# Point mutations in a minibinder against a Zymomonas DUF3617 protein

The target was a DUF3617 family protein from Zymomonas. Its binding site centered on a β-sheet with an exposed edge, bordered by loops.

Target sequence: MKRLWLLSWPLLLAAAPADSDYLAAGQWQSSIDIETVTLDGKLLPDKKPATLQPVRCVKNTENKPMTFFAYSDDPECQIISLVAGKGHVAMKGVCSRNGKNLTGIETDGSYHLRDYDMAYILHNDESGHNMEIKGHMTGHYLGLCPASDKNSGEITLPKKTIP

Starting minibinder, 83 residues: MKKIKTQMELLNAIEEFFKEKGLPEEAIVYIPYTNEDFEPSLPGPYYELKRKGDKYFVPMDKSLSEEDKEEILKIVKNWVENQ

Modelled complex:
Amino acid sequence: MKRLWLLSWPLLLAAAPADSDYLAAGQWQSSIDIETVTLDGKLLPDKKPATLQPVRCVKNTENKPMTFFAYSDDPECQIISLVAGKGHVAMKGVCSRNGKNLTGIETDGSYHLRDYDMAYILHNDESGHNMEIKGHMTGHYLGLCPASDKNSGEITLPKKTIP
Amino acid sequence: MKKIKTQMELLNAIEEFFKEKGLPEEAIVYIPYTNEDFEPSLPGPYYELKRKGDKYFVPMDKSLSEEDKEEILKIVKNWVENQ
């Protein structure tokens, strides 16, 4: 009996990524890791440690891959194009900053029911200078949302209206 | 046309087509696909493609010419056929 309990524990830890086209609704936390920063083709020094993002509650109506992409919670960003399915996603988007330069965003990665790993590339071209930031955004499911968290951190990039 | 194998290669090919035609970047292509029943909540009309039990939904902005829509579909079909 006790040995069967221990065997079931590894099975819980080895819960393989599901081949779902959905992510679990509930609490999620992401980590943003900046791997390289390049200015005009020159690698800048000093990588920063990965940054944990605030926990957000994702509703059942929002548990699709497009909700979980890098910078999807930034209202100044919008998706331009996206392909998603079979646990993989690729996205291109644009962000504006205080009415200045548009930043190009690319995301390419995998998602499962309870985790995701998205490579991202940010491109900014300001006043003849090119900045490129490459990194990873990972996310992990933490469980059901608390009943008091009715106003989830729903994050959908605003979609520009096509003229 | 060069074989399009990855999802990012597909997005890059669509972006290049828009740039070559001078089309605005707001002309978005969203291609959710799955072998599950998936009802797209896409704005406006879309084309449905099927291959090997997968369904691909390609929304097309009404402002695009029929010629441009056909070229976009060729690009998407290239990717679909190489899955």

Every structure, contact and outcome described here was predicted by computer, and none was measured.

In the starting model, the binder's first strand ran along the sheet edge, pairing with the backbone of target Leu82 and Ala84. The binder's first helix lay across the sheet, presenting Gln7, Leu10 and Leu11 to target Val83, and Asn12 and Glu15 to target Lys92. Each step tested a mutation against the template, meaning the best design up to that point.

## Step 1: Q7F

Replacing Gln7 in the binder's first helix with phenylalanine had a strongly negative predicted effect. The glutamine had rested against target Val83 and His88 and hydrogen-bonded to the backbone of Val89 and Ala90. The ring lay against the same region without those bonds, and the whole binder shifted. Binder Ile31 lost its backbone bond to target Leu82, suggesting that making room for the ring disturbed the strand pairing. The starting design remained the template.

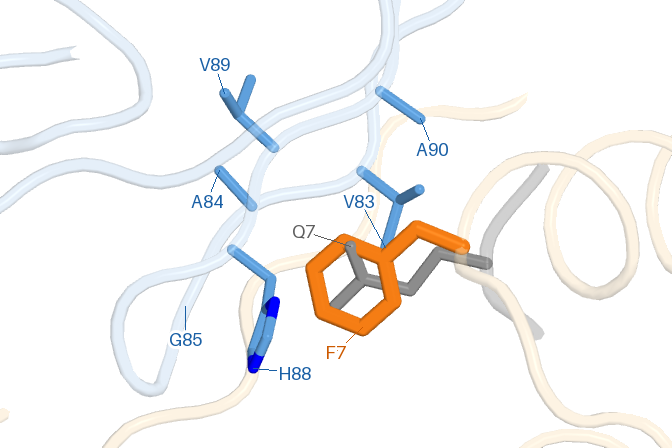
Q7F, with the old side chain in gray, the new one in orange, and target residues including Val83, His88 and Ala90 in blue. These views use one predicted model apiece and draw its polar contacts as dashes; a bond that most other predictions lack is treated as absent in the text.

## Step 2: L11R

Predicted binding was greatly reduced by L11R, in the same helix. Leu11 had sat on a largely nonpolar patch around target Val83, Ala90 and Met91. With arginine, the binder could not be placed reliably, so there were no new contacts to interpret. A long, charged side chain was probably hard to bury on this patch, and the template kept its leucine.

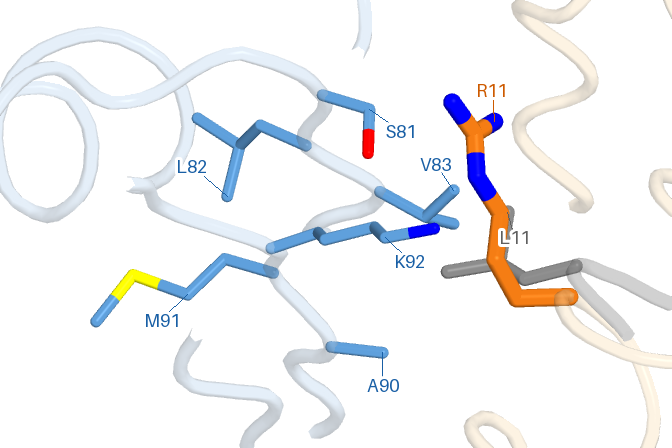
L11R beside target Ser81, Val83, Ala90, Met91 and Lys92.

## Step 3: P32E

P32E, in the binder's first strand, was computed to be highly favorable. The proline had only grazed target Ala84, whereas the glutamate lay against target Met66. Binder Val29 also gained a backbone hydrogen bond to target Ile80.

Proline restricts backbone geometry and lacks an amide hydrogen, so it often fits poorly in a strand. Since the glutamate formed no salt bridge, the benefit may have come from removing proline and adding packing more than from charge. This variant became the template.

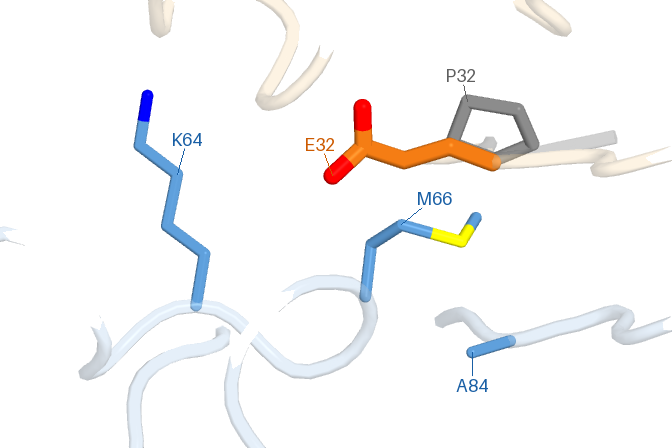
P32E with target Lys64, Met66 and Ala84.

## Step 4: S41R

The loop mutation S41R left predicted binding essentially unchanged. Ser41 had touched target Met66, while arginine reached Thr61 and hydrogen-bonded to Asn63 and the backbone of Asn60. It also brought its positive charge close to target Lys64, which may have offset the new bonds. The mutation was not kept.

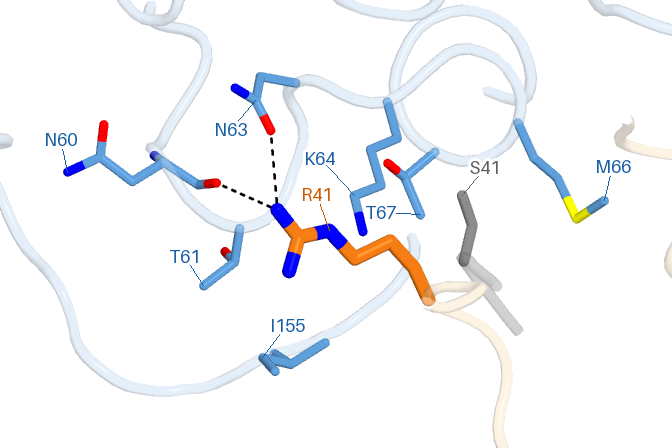
S41R near target Asn60, Thr61, Asn63, Lys64 and Met66.

## Step 5: Q7E

The predicted effect of Q7E was neutral, and the template retained Gln7. Glutamate stayed against target Val83, but it lost the hydrogen bonds to the backbone of His88, Val89 and Ala90 and sat near the similarly charged Asp108. Those bonds therefore appeared dispensable in this template. By inference, phenylalanine had suffered more from its bulk and shape than from missing hydrogen bonds.

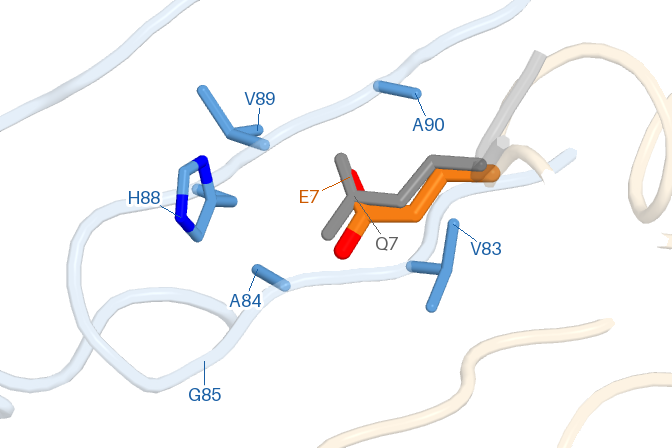
Q7E with target Val83, His88, Val89 and Ala90.

## Step 6: E36M

E36M, in a binder loop, was neither superior nor inferior by the score. Glu36 had touched target Asp21 and hydrogen-bonded to its backbone, and methionine preserved the contact without the bond. Exposed hydrogen bonds compete with water, which could explain why this one counted for little. Glu36 stayed.

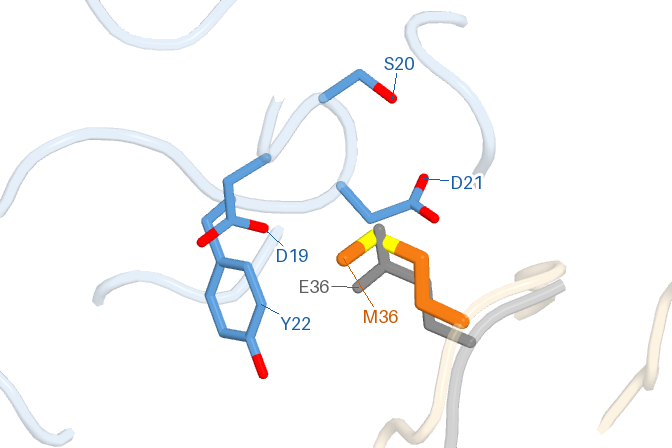
E36M beside the target loop from Asp19 to Tyr22.

## Step 7: L11A

Shortening binder Leu11 to alanine was computed to be unfavorable. Leucine had spanned target Ser81 to Val83 on one strand and Ala90 to Lys92 on the next. Alanine offered only a backbone hydrogen bond to Ser81, and although binder Met8 gained contact with target Ala90, Gln7 lost some of its packing. Together with L11R, this suggested that the position needed both size and nonpolar character. The mutation was dropped.

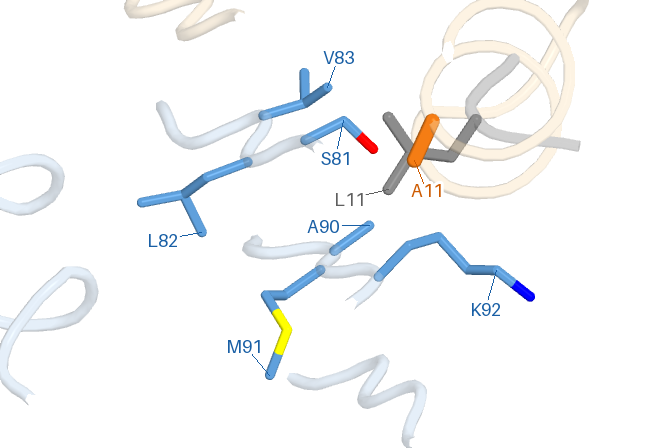
L11A facing target Ser81 to Val83 and Ala90 to Lys92.

## Step 8: E15D

With E15D in the first helix, predicted binding was about the same. Aspartate is a methylene group shorter than glutamate, yet it maintained both the packing and the salt bridge with target Lys92. The flexible lysine could presumably reach either acid. Because both are negative, this step did not test whether the charge was needed. The template kept Glu15.

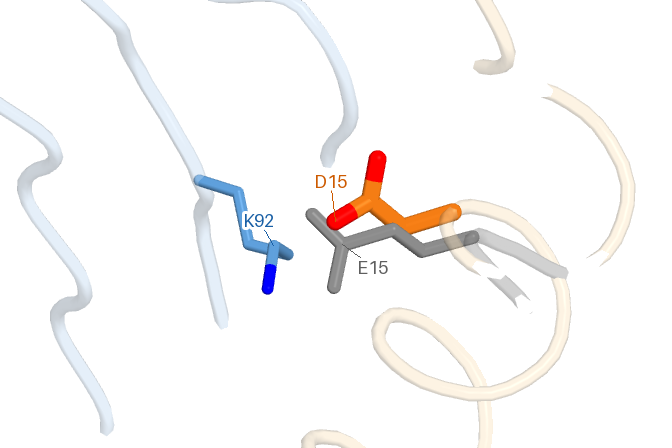
E15D next to target Lys92.

## Step 9: E25D

E25D, in the loop before the binder's first strand, was computed to be neutral and was not adopted. Glutamate had only brushed target Ile80, and aspartate made similarly faint contact with Ile80 and Asn101. At the rim of the interface, a shorter side chain apparently had little to lose or gain.

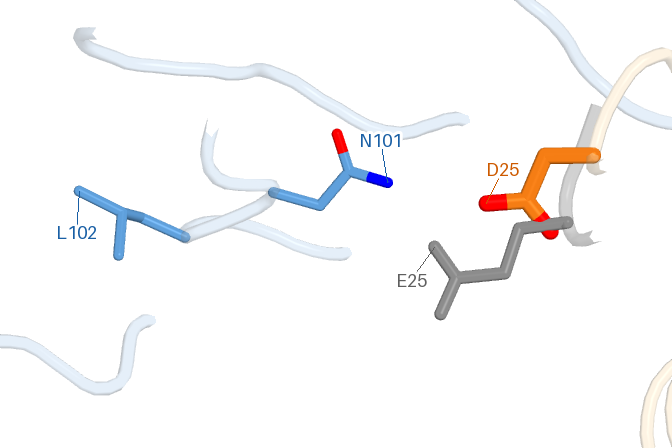
E25D near target Asn101 and Leu102.

## Step 10: N12Q

Lengthening binder Asn12 to glutamine had no clear predicted effect. The asparagine's hydrogen bond to target Lys92 disappeared, leaving glutamine in marginal contact with Lys92 and Glu106. Elsewhere, binder Glu25 gained a hydrogen bond to target Asn101. Either the lost bond mattered little or the new one compensated. Asn12 was retained.

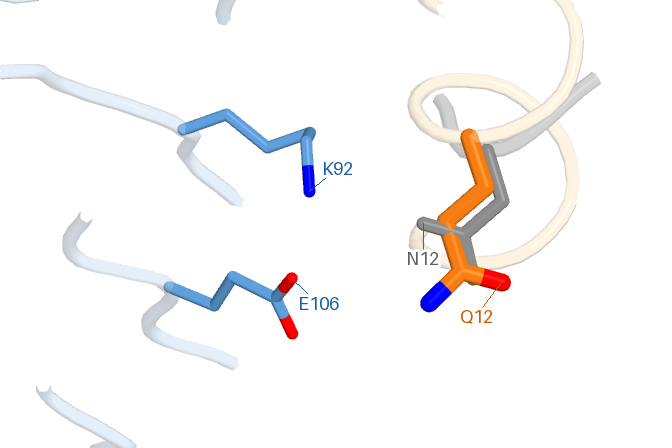
N12Q with target Lys92 and Glu106.

## Step 11: W79F

Predicted binding was effectively unchanged by W79F, in the binder's second helix. Tryptophan had reached target Val83, while the smaller phenylalanine made no consistent contact with the target. Val83 was also covered by the binder's first helix and first strand, which may have made the tryptophan contact redundant. The template stayed as it was.

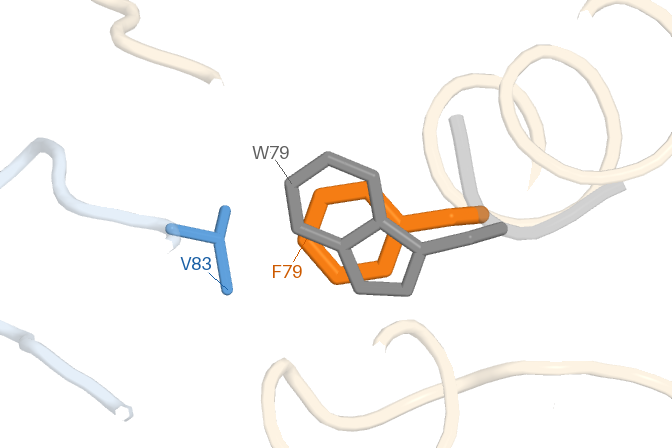
W79F and target Val83.

## Step 12: E25K

The charge reversal E25K came out level with the template by the score and was set aside. Like the glutamate, lysine hardly engaged target Ile80. With glutamate, aspartate and lysine all faring alike, binder position 25 seemed insensitive to these differences in length and charge.

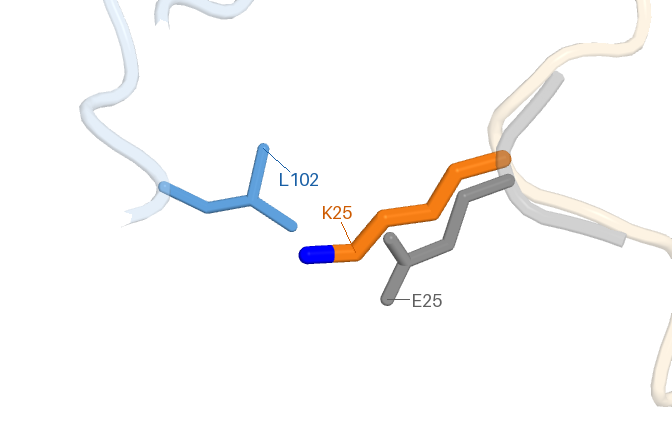
E25K near target Leu102.

## Step 13: P59Y

The predicted effect of P59Y, in the binder's third strand, was positive. Proline had contacted target Ile162, whereas tyrosine lay against both Met66 and Pro163. Binder Ser41 meanwhile lost its own contact with Met66.

Aromatic rings pack well against methionine and proline, so tyrosine plausibly covered this nonpolar area better than the smaller residues had. Removing a proline from a strand may also have helped. The template now carried P32E/P59Y.

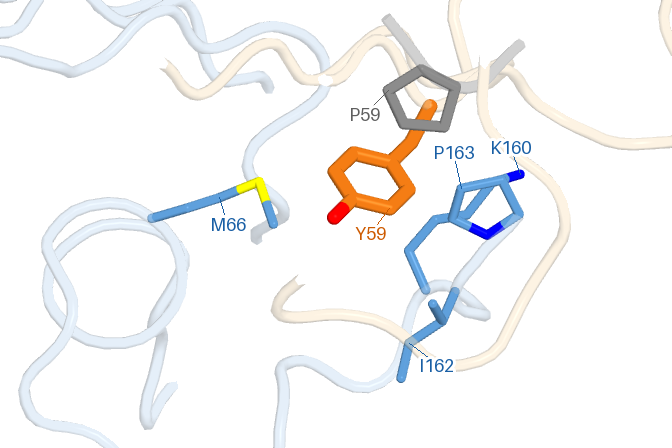
P59Y with target Met66, Lys160, Ile162 and Pro163.

## Step 14: I28K

I28K, just before the binder's first strand, was computed to make little difference. Isoleucine had nestled against target Ile80, Lys160 and Ile162. Lysine kept the Ile80 contact, touched Pro163 and hydrogen-bonded to Gln78, while binder Ser41 replaced Tyr59 against target Met66. The lysine's hydrocarbon stem probably stood in for part of the isoleucine, with its tip finding a polar partner. The mutation was not carried forward.

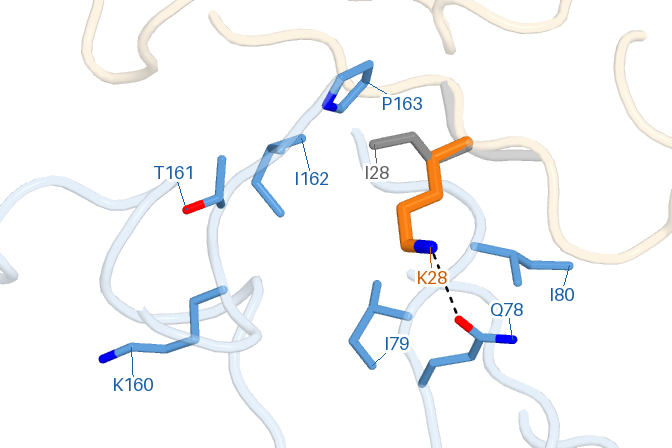
I28K among target Gln78, Ile80, Lys160, Ile162 and Pro163.

## Step 15: P45Y

Exchanging Pro45 in a binder loop for tyrosine left predicted binding much as it was. Both side chains rested on target Pro163, and the larger ring found no additional partner. Unlike the same substitution at position 59, it neither reached target Met66 nor removed a proline from a strand, which may explain the difference. Pro45 remained.

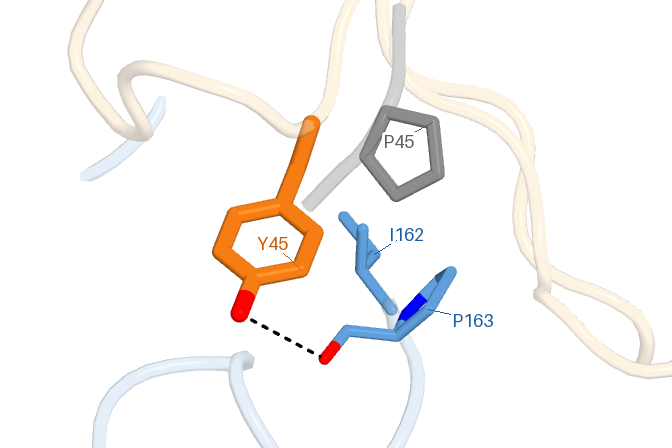
P45Y beside target Ile162 and Pro163.

## Step 16: I28E

For I28E, the predicted effect was neutral, and the template kept Ile28. Glutamate gave up the contacts with target Lys160 and Ile162 but, like lysine, lay against Ile80 and hydrogen-bonded to Gln78. Since opposite charges behaved alike, the ability to reach Ile80 may have mattered more than charge.

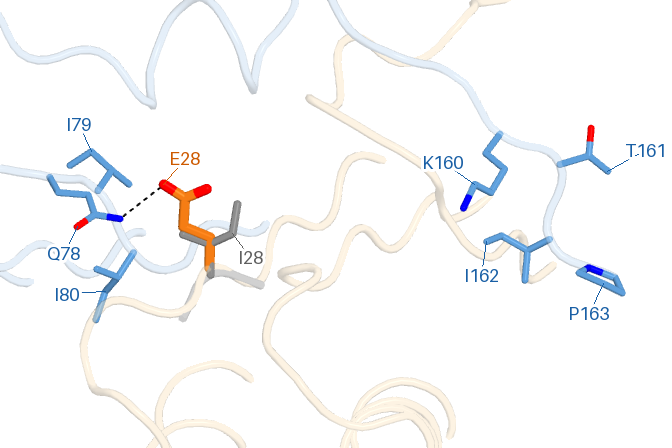
I28E among target Gln78, Ile80, Lys160 and Ile162.

## The final design: P32E/P59Y

The best design of the series was P32E/P59Y. It was far superior to the starting design by the score, and its interface was predicted with confidence.

Final sequence: MKKIKTQMELLNAIEEFFKEKGLPEEAIVYIEYTNEDFEPSLPGPYYELKRKGDKYFVYMDKSLSEEDKEEILKIVKNWVENQ

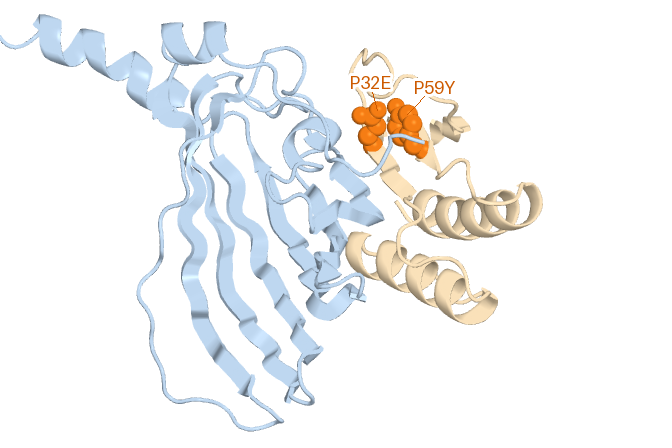
The final complex, with the target in pale blue, the binder in pale orange, and the side chains introduced by P32E/P59Y as orange spheres.

## What the predictions favored against this target

The favored binder extended the target's sheet, with binder Val29, Ile31 and Tyr33 making backbone hydrogen bonds along target Ile80, Leu82 and Ala84. Within that strand, position 32 did much better as glutamate than as proline. On the helix, position 11 called for a sizable nonpolar side chain such as leucine over target Val83 and Ala90. At binder position 59, the predictions favored tyrosine, with its ring against target Met66 and Pro163.

Other binder positions allowed more choice: glutamine or glutamate at 7, either acid at 15 opposite target Lys92, and isoleucine, lysine or glutamate at 28 against target Ile80. The mutations tried at binder positions 12, 25, 36, 41, 45 and 79 changed little, even when hydrogen bonds came or went. The choices to avoid, according to the predictions, were a bulky ring at 7, a charged or very small side chain at 11, and proline at strand positions 32 and 59.